# Nanobody variants against a trypanosomatid acyl carrier protein

Target, acyl carrier protein from Trypanosomatidae: GSHMNDVLTRVLEVVKNFEKVDASKVTPESHFVKDLGLNALDVVEVVFAIEQEFILDIPDHDAEKIQSIPDAVEYIAQNPMAK

Starting nanobody, numbered sequentially along the chain: QVQLQESGGGLVQAGGSLRLSCAASGNISGIRVMGWYRQAPGKERELVASIVGESLTVYADSVKGRFTISRDNAKNTVYLQMNSLKPEDTAVYYCAAAKKGKYYSIRKLTDKTGYWGQGTQVTVSS

All structures and effects described here are model predictions, plausible but not confirmed by experiment.

## CDR3 along the target surface from L41 to Q52

The nanobody mutation R107K was predicted to impair binding. In the starting design, this CDR3 arginine lay against target L41, formed salt bridges with target D42 and E45, and hydrogen-bonded to E45 through its backbone. The variant could not be placed reliably. Lysine keeps the charge, so arginine's broad guanidinium group probably mattered as well.

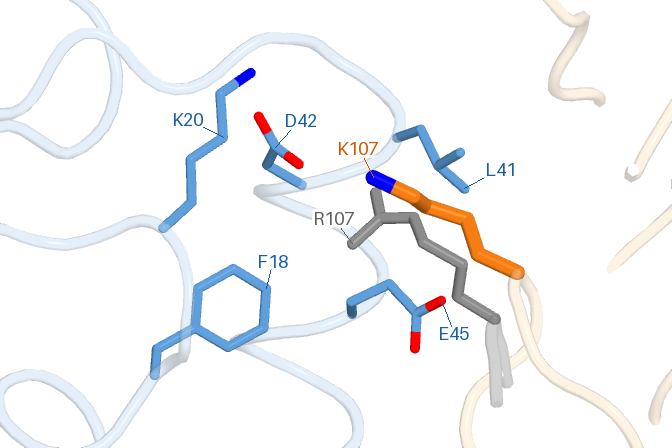
R107K near target L41, D42 and E45, with the old side chain gray, the new one orange and target residues blue. The close-ups each come from a single predicted structure, whose polar contacts are dashed; the text goes by what most predictions agree on, which may be fewer bonds.

The Y104I variant was expected to be a weaker binder than the starting design. Y104 had rested on target F48 and made a backbone hydrogen bond to target Q52. No dependable pose emerged with isoleucine, which may substitute poorly for a flat ring against F48.

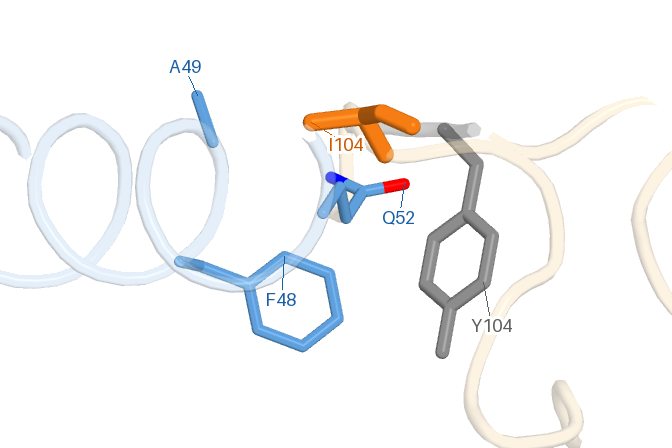
Y104I, laid onto the earlier pose, near target F48 and Q52.

Together, V58T and S105D were predicted to impair binding severely. V58 in CDR2 had touched target L41 and V44, while S105 had hydrogen-bonded to target E45. The binding mode became uncertain. A hydroxyl in a hydrophobic contact and a carboxylate beside E45 could each be costly, but their effects were not separated.

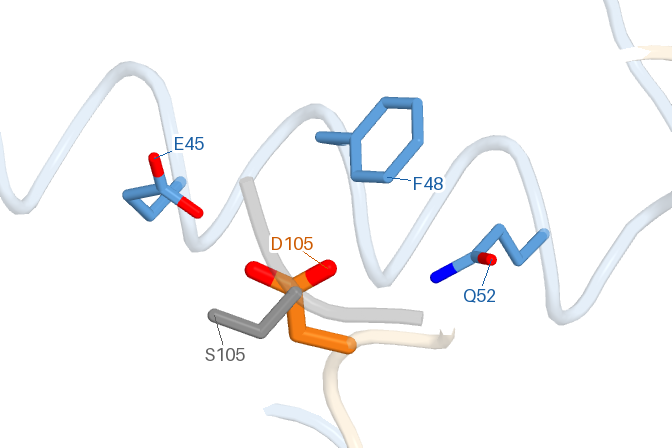
S105D beside target E45, F48 and Q52.

R107D was expected to give a much weaker binder. The model found no convincing complex. Charge reversal presumably turned arginine's attraction to target D42 and E45 into repulsion.

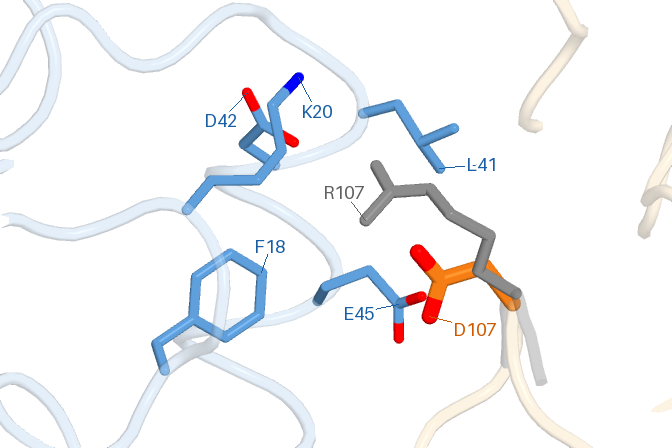
R107D, laid onto the earlier pose, near target L41, D42 and E45.

With Y104D, the prediction was impaired binding. The new contacts could not be established, but a small, charged aspartate seems ill suited to covering target F48 as the tyrosine ring had done.

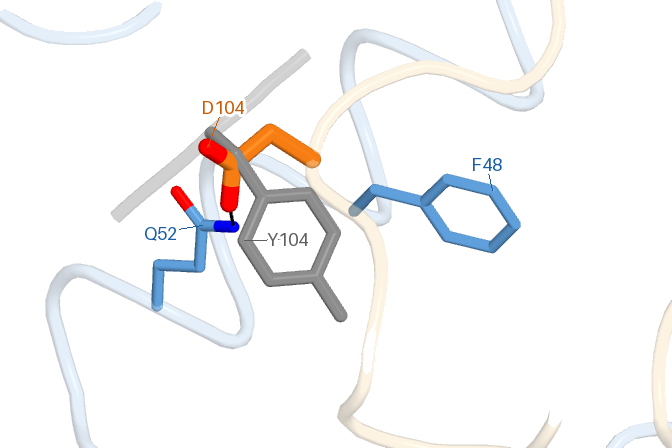
Y104D beside target F48 and Q52.

R107Y was expected to yield a weaker binder. Its placement was unreliable. Tyrosine offers bulk and a hydrogen-bonding group, but cannot form arginine's salt bridges with target D42 and E45.

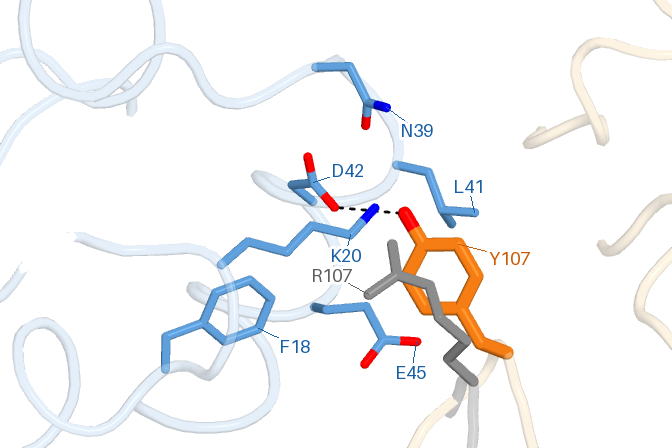
R107Y near target L41, D42 and E45.

Combining Y104D with S105T was predicted to impair binding, and left the pose unresolved. Threonine retained a hydroxyl at the position facing target E45, but the ring against target F48 was gone. Since Y104D alone had fared similarly, the result said little about S105T.

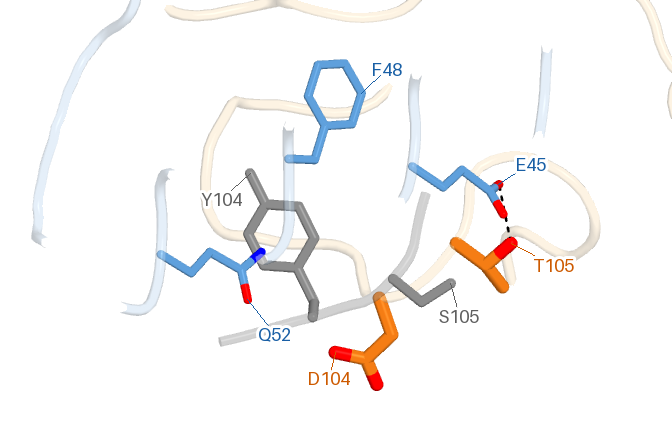
Y104D and S105T near target E45, F48 and Q52.

Y103K was predicted to improve binding greatly, and this variant became the best design so far. Y103 had contacted target Q52 and hydrogen-bonded to it through the backbone; lysine kept the contact without the bond. These contacts did not explain the gain, although added positive charge may suit this acidic target.

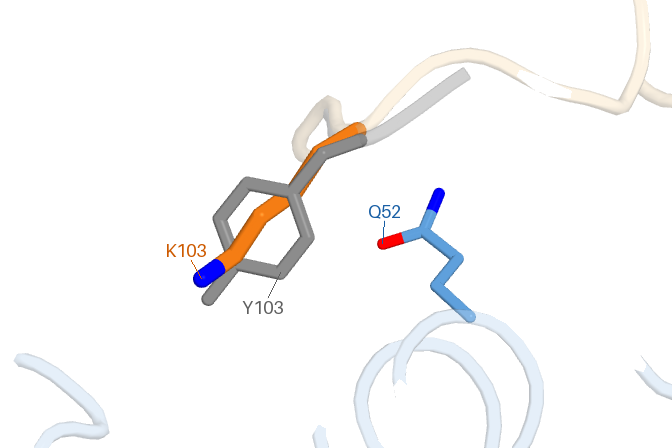
Y103K beside target Q52.

## The binding loops around target F48, D57 and D60

Added to the Y103K design, S55N was predicted to leave binding essentially unchanged and was not kept. S55 in CDR2 had hydrogen-bonded to target D60 through both backbone and side chain. Asparagine retained only the backbone bond, suggesting that the serine hydroxyl was dispensable.

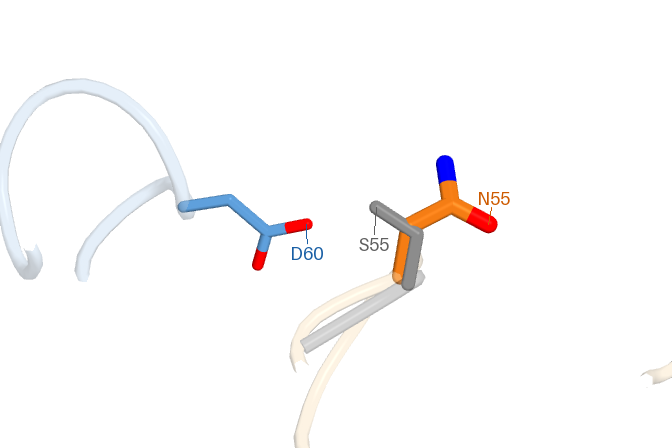
S55N beside target D60.

The I106V variant was expected to be a far weaker binder than the Y103K design. I106 had lain against target E45 and F48. The shorter valine kept the E45 contact and backbone hydrogen bond, but touched target L41 instead of F48. Elsewhere, nanobody S55 lost its bonds to target D60, while nanobody E54 gained a backbone bond there. Isoleucine's extra reach toward F48 may have helped seat the whole interface.

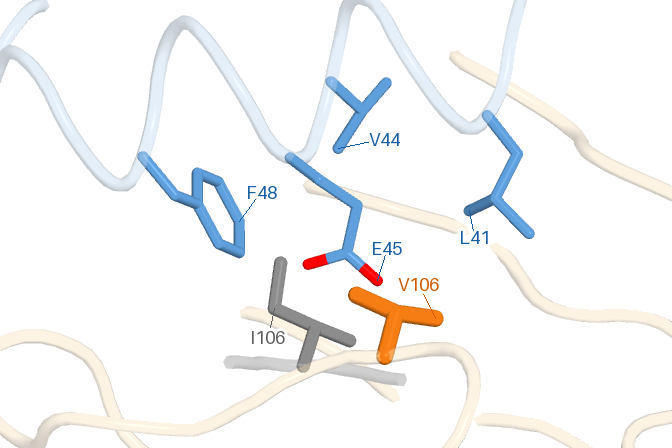
I106V among target L41, V44, E45 and F48.

In CDR1, R32Y was predicted to impair binding. R32 had contacted target F48 and D57 and formed salt bridges with target E51 and D57. Tyrosine still touched F48 and hydrogen-bonded to E51, but could not pair charges. Nanobody K100 gained a salt bridge to E51, which apparently did not compensate, and nanobody V33, V52 and L56 lost hydrophobic contacts with target F48 or V44.

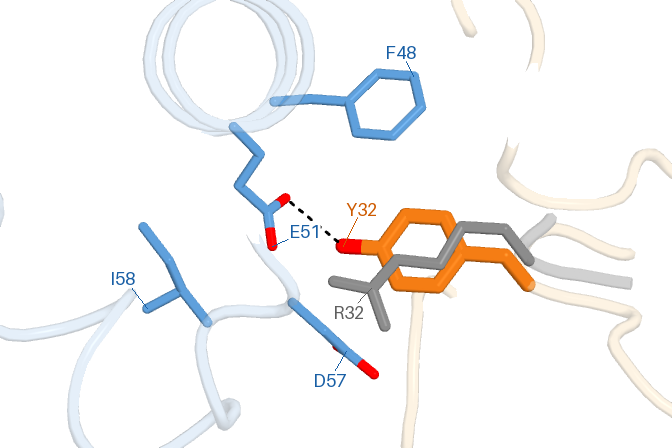
R32Y near target F48, E51 and D57.

The double mutant K100L/I106R was expected to be a much weaker binder. No trustworthy pose was obtained. Leucine could not maintain the salt bridge from K100 to target D57, and arginine put a long, charged chain where I106 had met target F48. Either or both could have been responsible.

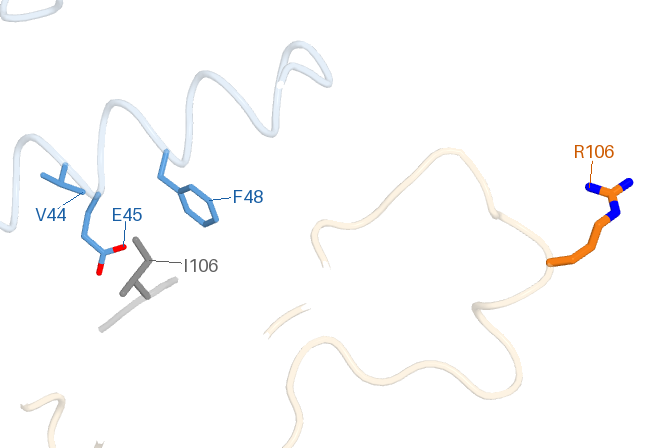
I106R, laid onto the earlier pose, near target V44, E45 and F48.

## CDR3 beside target E45 and Q52

K103M was predicted to impair binding sharply. Methionine contacted target F48, whereas lysine had lain against target Q52. Nanobody V52 and I106 lost their F48 contacts, and Y104 lost its backbone bond to Q52. Since both tyrosine and methionine fared worse than lysine, positive charge probably mattered at this position.

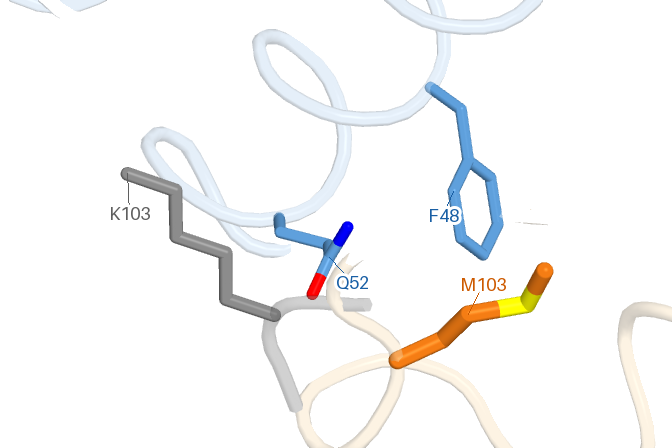
K103M near target F48 and Q52, with the old binder laid onto the new pose.

S105T was expected to give a stronger binder and joined Y103K in the best design so far. Serine had hydrogen-bonded to target E45, whereas threonine only grazed it, so direct contacts did not account for the improvement. The branched side chain might have steadied the loop.

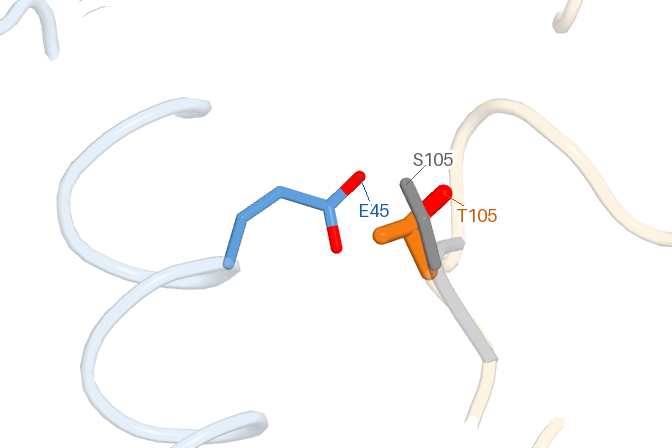
S105T beside target E45.

Against the Y103K/S105T design, Y104F was predicted to impair binding. Phenylalanine preserved the contact with target F48 and the backbone bond to target Q52, but nanobody R107 lost its salt bridge to target E45. A ring alone thus seemed insufficient; the tyrosine hydroxyl may have supported the loop indirectly.

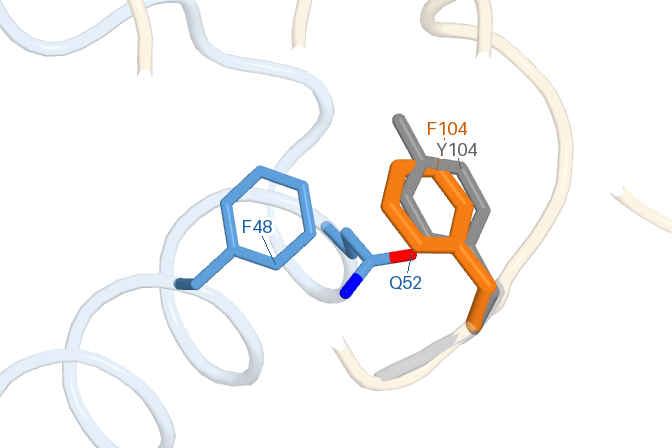
Y104F beside target F48 and Q52.

The E54N/R107N variant was expected to be a far weaker binder. Its position on the target was uncertain. E54 had only brushed target D60, whereas R107 had formed salt bridges with target D42 and E45. The earlier substitutions made loss of arginine the likelier cause, though E54N was never examined alone.

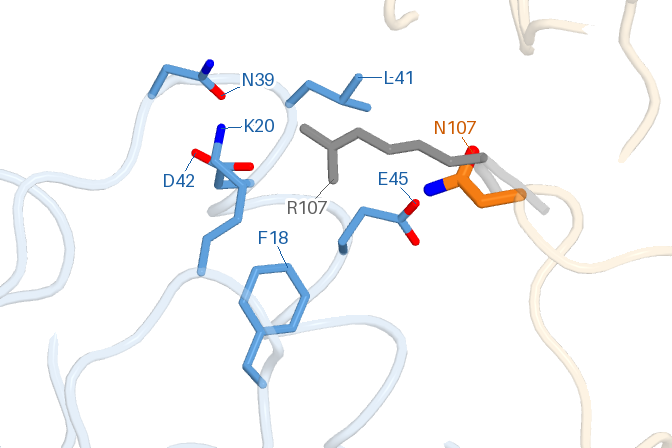
R107N, laid onto the earlier pose, near target L41, D42 and E45.

For R107M, binding was predicted to be heavily impaired, with no reliable pose. Methionine resembles the aliphatic stem that lay against target L41 and E45, but lacks the charged tip. Together with the lysine result, this suggested a need for both arginine's charge and its shape.

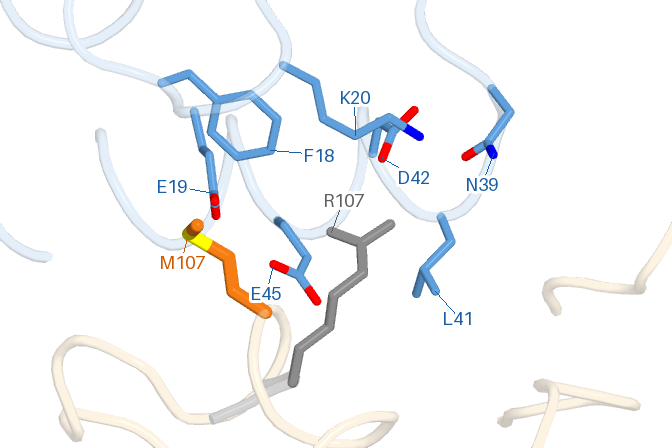
R107M near target L41, D42 and E45.

## CDR1 and CDR2 near target V44, D57 and D60

S55N and L56M together were predicted to improve binding, and both entered the best design so far. N55 again kept only the backbone bond to target D60. M56 preserved leucine's contact with target V44 and its backbone bond to D60, and also lay against D60. Because S55N alone had been neutral in an earlier background, the longer, flexible methionine was the likelier source of the gain, although it was not isolated.

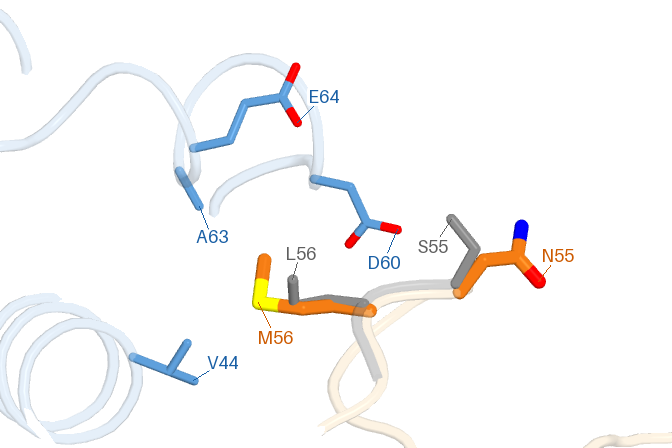
S55N and L56M near target V44, D60, A63 and E64.

Pairing R32N with Y59K was expected to produce a much weaker binder. N32 scarcely reached target F48, and lacked arginine's salt bridges to target E51 and D57 and its hydrogen bond to the target I58 backbone. Y59 had only skimmed target L41, and K59 made no persistent contact. Nanobody K102 also lost a backbone bond to target Q52. Losing R32 probably dominated, but this variant could not separate the mutations.

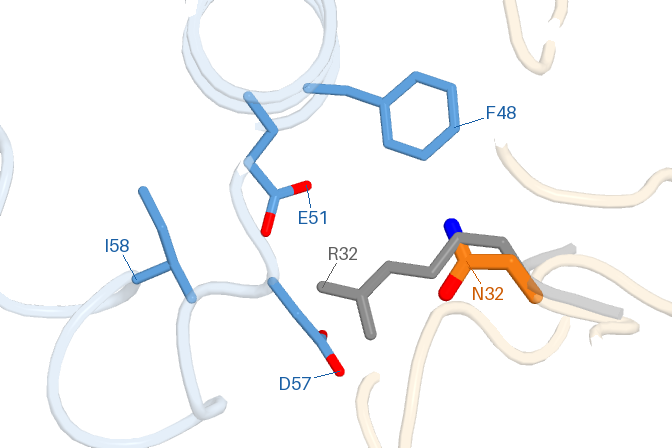
R32N near target F48, E51, D57 and I58.

## The interface as a whole

The best design overall carried S55N, L56M, Y103K and S105T, and was expected to be a much stronger binder than the starting nanobody. Its interface was modelled with confidence and included a salt bridge from K103 to target E53, consistent with a benefit from charge there.

Final nanobody: QVQLQESGGGLVQAGGSLRLSCAASGNISGIRVMGWYRQAPGKERELVASIVGENMTVYADSVKGRFTISRDNAKNTVYLQMNSLKPEDTAVYYCAAAKKGKKYTIRKLTDKTGYWGQGTQVTVSS

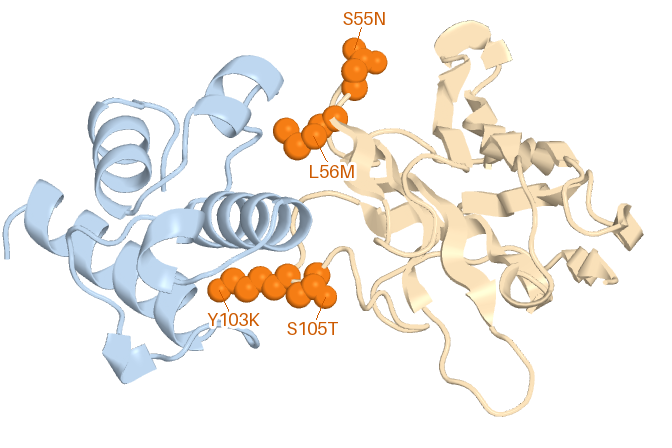
The final complex, with the target pale blue, the nanobody pale orange and side chains that differ from the start as orange spheres.

The predictions favored a hydrophobic center surrounded by positive charges. Target F48 was covered by nanobody V33, V52, Y104 and I106, together with R32, while target L41 and V44 were met by L47, M56 and V58. Tyrosine was preferred at position 104, even over phenylalanine, and isoleucine over valine at 106.

Around this center, the target's acidic residues called for arginine at nanobody position 107, facing D42 and E45, and at 32, facing E51 and D57. Lysine was favored at 103, near target Q52 and E53. Nanobody K100 and K108 paired with target D57 and E19, though neither was changed alone. At target D60, backbone bonds from CDR2 appeared to matter more than the serine hydroxyl, and methionine at 56 was favored alongside asparagine at 55. Threonine was preferred to serine at 105 despite making less contact.

The predictions argued against replacing either interface arginine, introducing acidic side chains into the CDR3 segment facing the target, or trimming the side chains that cover target F48. Even conservative mutations at nanobody positions 104, 106 and 107 were predicted to impair binding.